# Mutating a minibinder against GDP-mannose pyrophosphatase

The starting design was a helical minibinder of 64 residues, set with its first two helices against GDP-mannose pyrophosphatase from Bacteroidota. All structures and binding changes described here were computed, not measured.

Target: MPTILQEKIVFNNKLVLEEAQIQDDQHKEYTRLRVKRQDASAVLLFNITTHKIILTKQFRYPVADQIKEDLLEILAGKVDEGENPLDAAVREAEEETGYRIKKENIRFLLTCFASPGYSSERFHLYFADVTSTDQKSKGGGLATEHESIELVELELNEFKAMIRDGRIQDAKTILAGLYAFVQ

Starting design: MLSDAETDELRDYLKARMAEKGVSPDDSARVRWRLLQDPEFRRLSFDQQREVLDLAVEEYAAAQ

Co-folded model of the target and the binder:
Amino acid sequence: MPTILQEKIVFNNKLVLEEAQIQDDQHKEYTRLRVKRQDASAVLLFNITTHKIILTKQFRYPVADQIKEDLLEILAGKVDEGENPLDAAVREAEEETGYRIKKENIRFLLTCFASPGYSSERFHLYFADVTSTDQKSKGGGLATEHESIELVELELNEFKAMIRDGRIQDAKTILAGLYAFVQ
Amino acid sequence: MLSDAETDELRDYLKARMAEKGVSPDDSARVRWRLLQDPEFRRLSFDQQREVLDLAVEEYAAAQ
């Protein structure tokens, strides 16, 4: 089992990049890099009154030159220190969409690493159902975050079709959609 | 096993029947969602599911 000998931060500007010195079982040494990230919670939000999935659409610089339109994604946000992932999912959904989620109407789907080849980021994925009157505000996220997040609503069958034909390309969104609607 | 098209038909059927009885869209959606999540309901044939939906509509309306 390889041993981590030393870790240091080699870049810290909006992202924390770490370098580790590692020793293998044969005592050979090598380095690895990690983008250190908090866990995130994500929720596939379904309005059962309108039969529509609620998604976000936002600019994603890292992939912007590989796509024609901003990615469609389920609601997601960081899990704050000391916060459990379920509470983070409910809080983020209300902040972004204005929908209040009742605890009996949200369920855990699964946990996964986003890109373990270079990032510590882990997703905690949930499914939640709401009715139209559960929307208590317009949502819209935090204005001070300099984010342009658009809400997009899709009919459930169109959402499923977009996963099947590849028009949805965000991993956590595909995974949640397949898991929630494929039994 | 129901296809996506059959599931959509059941949803639209219940929605119309609940609307005929004056049930709000949100209340109708909650009744519908609860039934569609019930494993016993999901094992029924399409025709049996329609019969159960008709009964659920009458029971809900009578309770109002």
């Amino acid at each position: 089992m390889p041993t981590i000998l030393q870790e240091k931060i080699v870049f810290n500007n909006k992202l924390v990049l770490e370098e580790a010195q590692i020793q293998d079982d044969q005592h050979k040494e090598y380095t690895r890099l990690r983008v250190k990230r908090q866990d995130a919670s994500a929720v596939l939000l379904f309005n059962i009154t309108t039969h529509k999935i609620i998604l976000t659409k936002q600019f994603r610089y890292p992939v912007a030159d590989q796509i024609k339109e901003d990615l469609l994604e389920i609601l997601a946000g960081k899990v704050d220190e000391g916060e459990n992932p379920l509470d983070a999912a409910v809080r983020e959904a209300e902040e972004e969409t204005g929908y209040r989620i009742k605890k009996e109407n949200i369920r855990f789907l699964l946990t996964c690493f986003a890109s373990p080849g270079y990032s510590s980021e882990r997703f905690h994925l949930y499914f939640a159902d709401v009715t139209s009157t559960d929307q208590k505000s317009k949502g819209g996220g935090l204005a001070t975050e300099h984010e342009s997040i658009e809400l997009v609503e899709l009919e459930l069958n169109e959402f499923k079709a977009m996963i099947r034909d590849g028009r949805i390309q965000d991993a956590k969104t595909i995974l949640a959609g397949l898991y929630a609607f494929v039994q | 096993m129901l296809s996506d098209a059959e599931t959509d038909e059941l949803r639209d059927y219940l929605k119309a029947r609940m609307a005929e009885k004056g049930v709000s869209p949100d209340d109708s959606a909650r009744v519908r969602w609860r039934l569609l999540q019930d494993p016993e309901f999901r094992r029924l044939s399409f025709d049996q599911q329609r019969e159960v939906l008709d009964l659920a509509v009458e029971e809900y309306a009578a309770a109002q």

From binder helix 1, Asp4, Asp8 and Arg11 reached target Lys160, Asn157 and His51, respectively. From helix 2, Asp26, Ala29, Arg30, Arg32 and Trp33 met target loops around Ile48 and Thr131 and the neighboring structure. Each mutant was made from, and compared with, the template: the best design so far, initially the starting design.

## Arg11His + Asp26Glu

Binder Arg11 hydrogen-bonded to target His51, and binder Asp26 to target Thr49, Thr131, Ser132 and Thr133. Carrying both mutations, the modelled complex appeared less stable than the template. No reliable pose emerged. Histidine is shorter than arginine and glutamate longer than aspartate, so either could have misplaced hydrogen bonds.

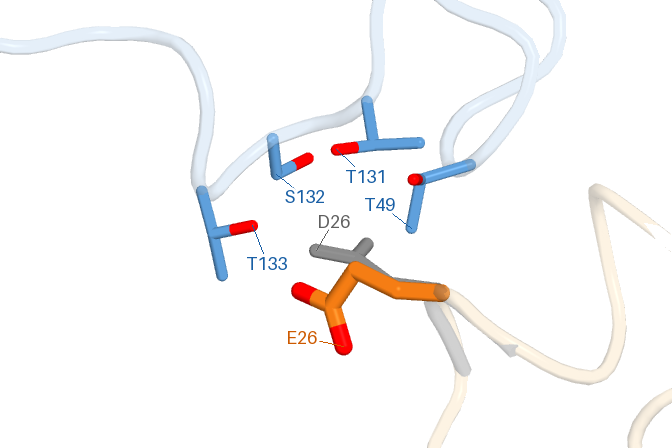
Asp26Glu beside target Thr49, Thr131, Ser132 and Thr133, with the old side chain gray, the new one orange and target residues blue. Each close-up shows one of several predicted models, with close polar atoms joined by dashes; the discussion ignores those that don't recur across predictions.

## Asp4Glu + Arg30Asn

Binder Asp4 formed a salt bridge with target Lys160. Binder Arg30 bridged to target Asp129 and Asp134 and packed against Ile48 and Thr131. The prediction for the pair was a loss of binding. The mutant's placement was uncertain. Asparagine lacks arginine's charge and reach, a plausible cause, although Asp4Glu may have contributed.

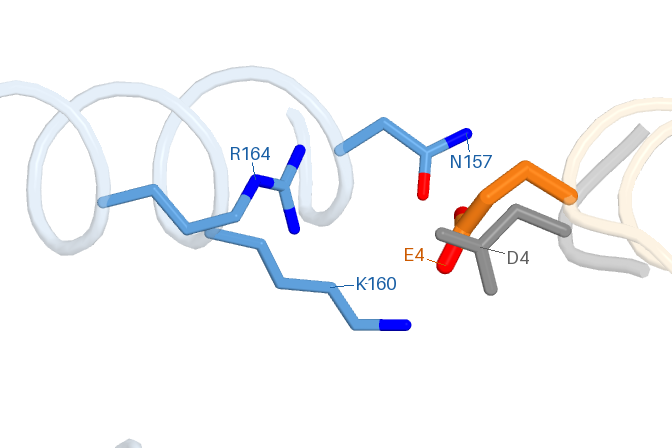
Asp4Glu, overlaid on the earlier pose, near target Asn157, Lys160 and Arg164.

## Arg11Glu

Binder Arg11 lay against target His51 as well as hydrogen-bonding to it. Were the binder to take on glutamate here, the expected result would be weaker binding. The model found no convincing pose, suggesting that this site needed a long hydrogen-bond donor, which glutamate is not.

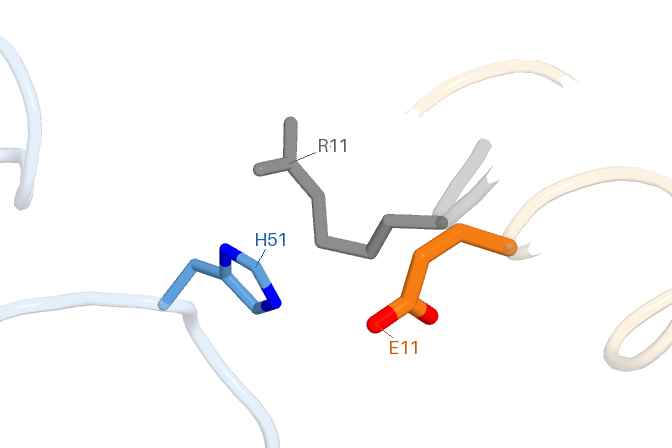
Arg11Glu beside target His51.

## Ala29Asp

Binder Ala29 nestled against target Ile48 and Thr49. The aspartate mutant was predicted to underperform the template. It could not be docked with confidence, probably because a larger, charged group suited this close, partly nonpolar contact poorly.

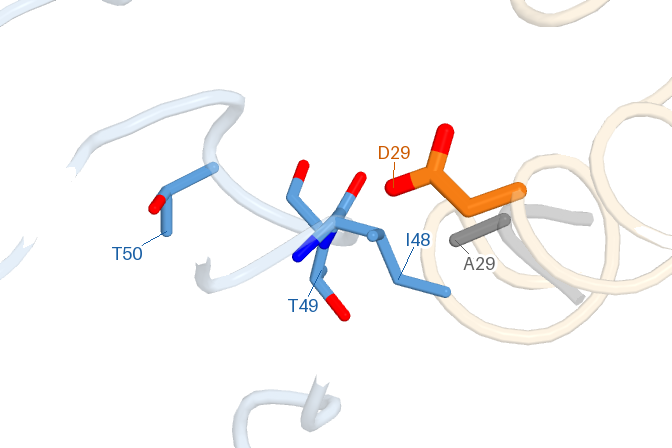
Ala29Asp, overlaid on the earlier pose, near target Ile48, Thr49 and Thr50.

## Arg30Leu

Binder Arg30 combined packing with salt bridges to two target aspartates. Computed binding strength for the leucine mutant seemed lower than for the template. No dependable pose remained. Leucine can pack but cannot pair with a carboxylate, so nonpolar contact alone was apparently insufficient.

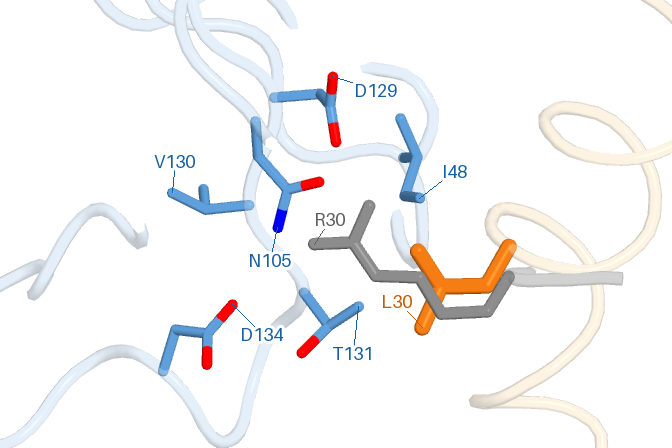
Arg30Leu, overlaid on the earlier pose, near target Ile48, Asp129, Thr131 and Asp134.

## Arg32Glu

Binder Arg32 hydrogen-bonded to the backbone of target Ile48. Taken on its own, Arg32Glu appeared roughly neutral for predicted binding, and the template was retained. Glu32 made no lasting target contact, and binder Ala29 lost its packing with target Thr49. Both lost interactions seemed dispensable.

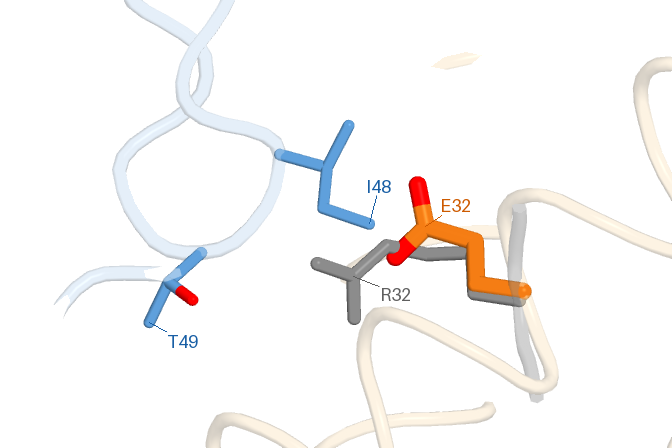
Arg32Glu near target Ile48 and Thr49.

## Arg34Lys

Binder Arg34, in helix 2, had no steady contact with the target. Carrying lysine, the modelled complex appeared more stable, and this mutant became the template. Lys34 made no steady contact either, leaving the gain unexplained.

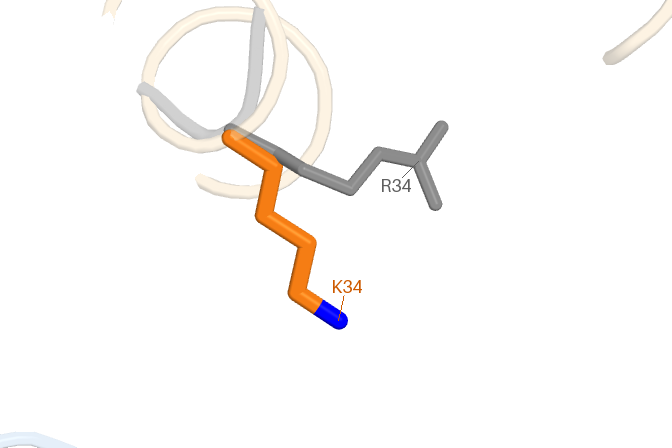
Arg34Lys, with no target residue close enough to draw.

## Thr7Glu + Arg32Phe

Binder Thr7, in helix 1, had no regular target partner, while Arg32 bonded to the backbone of target Ile48. The prediction was a large gain in binding, and both mutations were carried forward. Glu7 only grazed target His51, Phe32 held no lasting contact, and binder Ala29 lost its packing with target Thr49. These contacts did not account for the gain, and neither mutation could be credited separately.

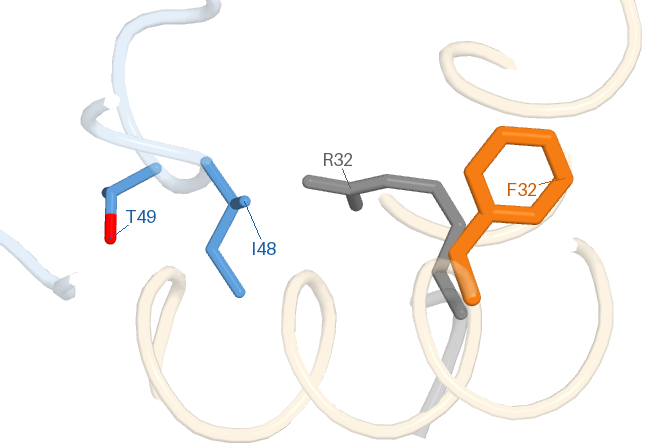
Arg32Phe near target Ile48 and Thr49.

## Lys15Ala + Asp47Glu

Neither binder Lys15, in helix 1, nor binder Asp47, in helix 4, engaged the target consistently. With both replaced, the expected result was little change in binding, so the template stood. The new residues also stayed clear of the target, which probably explained the tolerance.

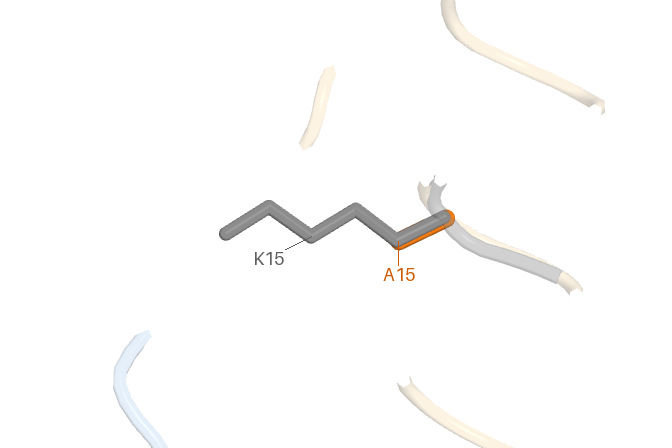
Lys15Ala, with no target residue within drawing range.

## Asp26Phe + Ala29Asp

Binder Asp26 bonded to three target threonines, and binder Ala29 still touched target Ile48. The double mutant was predicted to underperform the template by far. It had no credible pose. Phenylalanine cannot supply aspartate's hydrogen bonds, but Ala29Asp had already been unfavorable alone, so their shares were unclear.

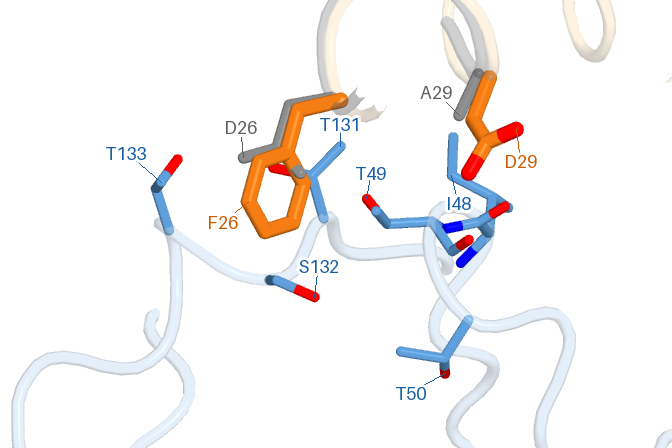
Asp26Phe and Ala29Asp, overlaid on the earlier pose, near target Ile48, Thr49 and Thr131 to Thr133.

## Ala29Val + Arg30Lys

Binder Ala29 and Arg30 both packed against target Ile48; Arg30 also bonded to the backbone of target Asp129 and kept both salt bridges. Computed binding strength for the mutant seemed far lower than for the template. Its position was unresolved. Branched valine may have crowded the contact, or lysine, though positive, may have lacked arginine's spread of hydrogen-bond donors.

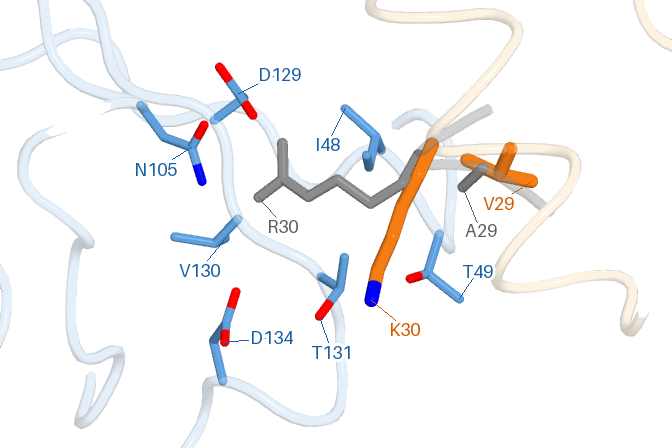
Ala29Val and Arg30Lys near target Ile48, Thr49, Asp129, Thr131 and Asp134.

## Lys15Met + Gln48Glu

Binder Lys15 and binder Gln48, the latter in helix 4, lacked steady target contacts. Taken together, the mutations appeared to favor binding in the model, and both joined the template. Met15 brushed target Thr49, Glu48 made no persistent contact, and binder Arg11 lost its hydrogen bond to target His51. Methionine may have added a little packing, but its contribution was not isolated.

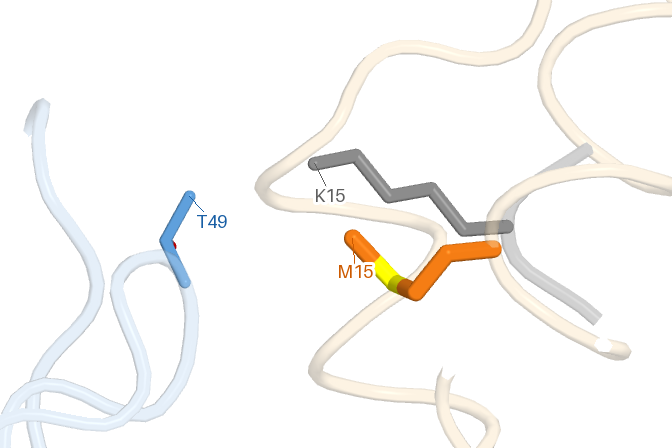
Lys15Met near target Thr49.

## Asp4Glu + Asp26Phe

Binder Asp4 now touched target Asn157 as well as Lys160, and Asp26 kept its hydrogen-bond network. Carrying both mutations, the modelled complex appeared much less stable than the template. No trustworthy pose was found. A bulky ring among the target threonines seemed the likelier cause, though lengthening Asp4 could also have mattered.

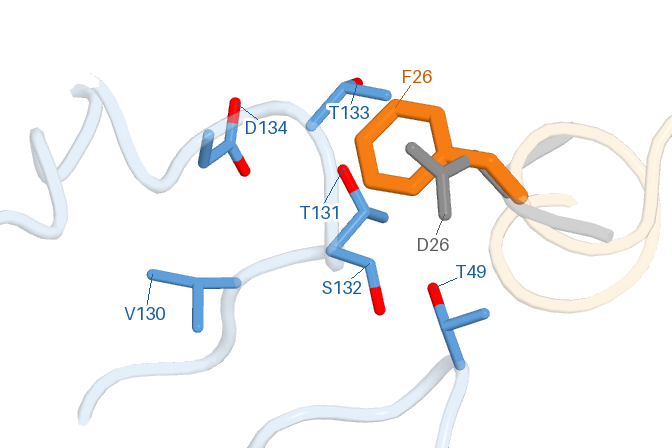
Asp26Phe, overlaid on the earlier pose, near target Thr49 and Val130 to Asp134.

## Glu20Gly + Leu55Arg

Binder Glu20, in helix 1, and Leu55, in helix 4, had no stable target partners. The prediction was essentially no change in binding, and neither mutation was kept. Gly20 and Arg55 gained no partners, consistent with positions outside the interface.

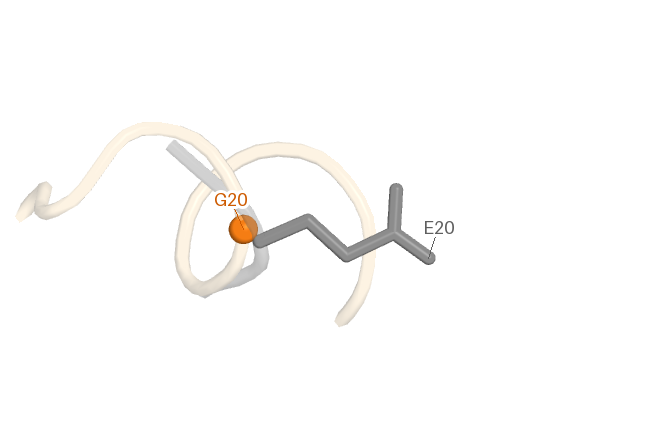
Glu20Gly, with no target residue near enough to show.

## Ala29Pro

Binder Ala29 rested against target Ile48 from within helix 2. Were the binder to take on proline, the expected result would be a large loss of binding. The mutant could not be placed reliably. Proline lacks a backbone amide hydrogen and may have distorted the helix; like aspartate and valine, it is also larger than alanine.

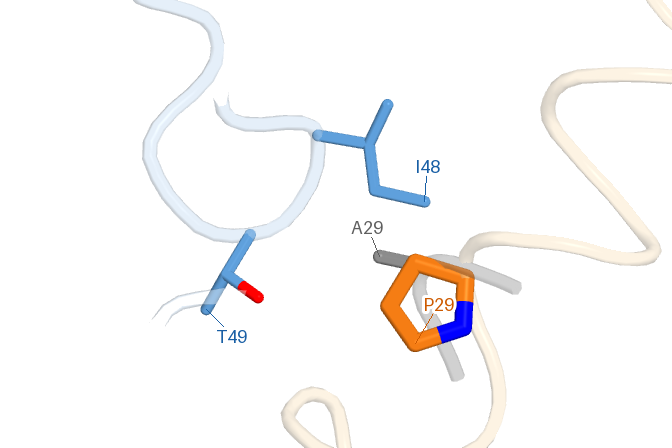
Ala29Pro beside target Ile48 and Thr49.

## Glu20Gly

Binder Glu20, which held no steady target contact, was next changed alone. The mutant was predicted roughly to match the template, which was retained. Gly20 formed no contact, suggesting that this side chain mattered little.

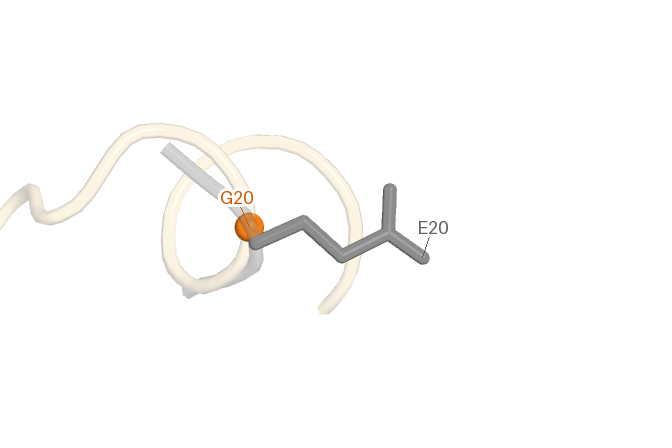
Glu20Gly, with no target residue in drawing range.

## Met1Gly + Val23Ile

Binder Met1 and Val23 lay in loops, without lasting target contacts. Computed binding strength seemed about level with the template's, and the mutations were not adopted. Neither replacement engaged the target, the likely reason for the indifference.

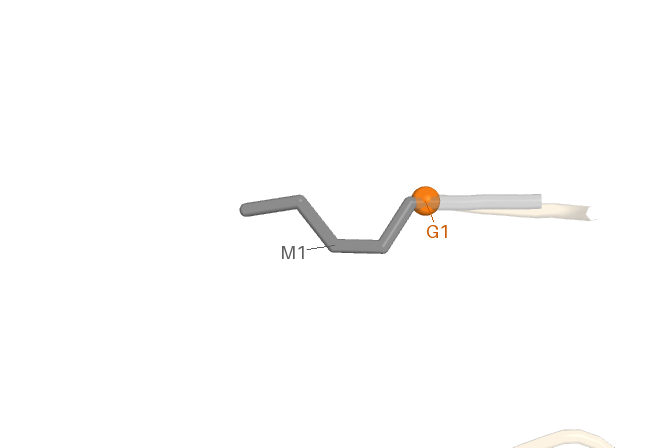
Met1Gly, with no target residue close enough to appear.

## The final design

The best design carried Thr7Glu + Lys15Met + Arg32Phe + Arg34Lys + Gln48Glu. Its interface was modelled with confidence, and it was predicted to bind far better than the starting design.

Final design: MLSDAEEDELRDYLMARMAEKGVSPDDSARVFWKLLQDPEFRRLSFDEQREVLDLAVEEYAAAQ

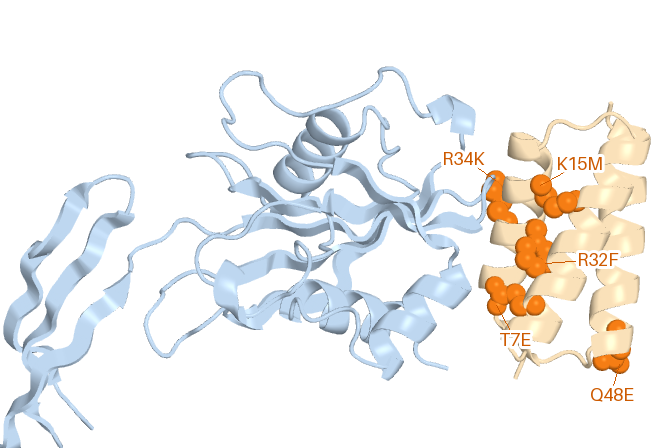
The final complex, with the target pale blue, the binder pale orange and side chains differing from the start as orange spheres.

## What the predictions favored

The predictions favored preserving the contact face of binder helix 2. Position 29 suited a small alanine against target Ile48, and position 30 an arginine that both packed and paired with target Asp129. Asp26 offered a short hydrogen-bond acceptor to target Thr49 and Thr131 to Thr133, although it was never mutated alone. Trp33, never varied, laid a broad aromatic ring against target Phe46, Ile48 and Phe127 and hydrogen-bonded to Asp129.

On helix 1, the models favored a long donor, Arg11, which finally packed against target His51 and bonded to the backbone of Ile48 and Thr49. Binder Asp4 paired with target Lys160, and binder Asp8 bonded to target Asn157 despite the like charge of nearby Glu155; neither was tested singly.

The predicted gains came from peripheral positions, for reasons the contacts left largely open. The clearest changes to avoid were an acid at binder position 11, aspartate or proline at 29, and leucine at 30. Every mutant that replaced Asp26 also fared worse in the predictions.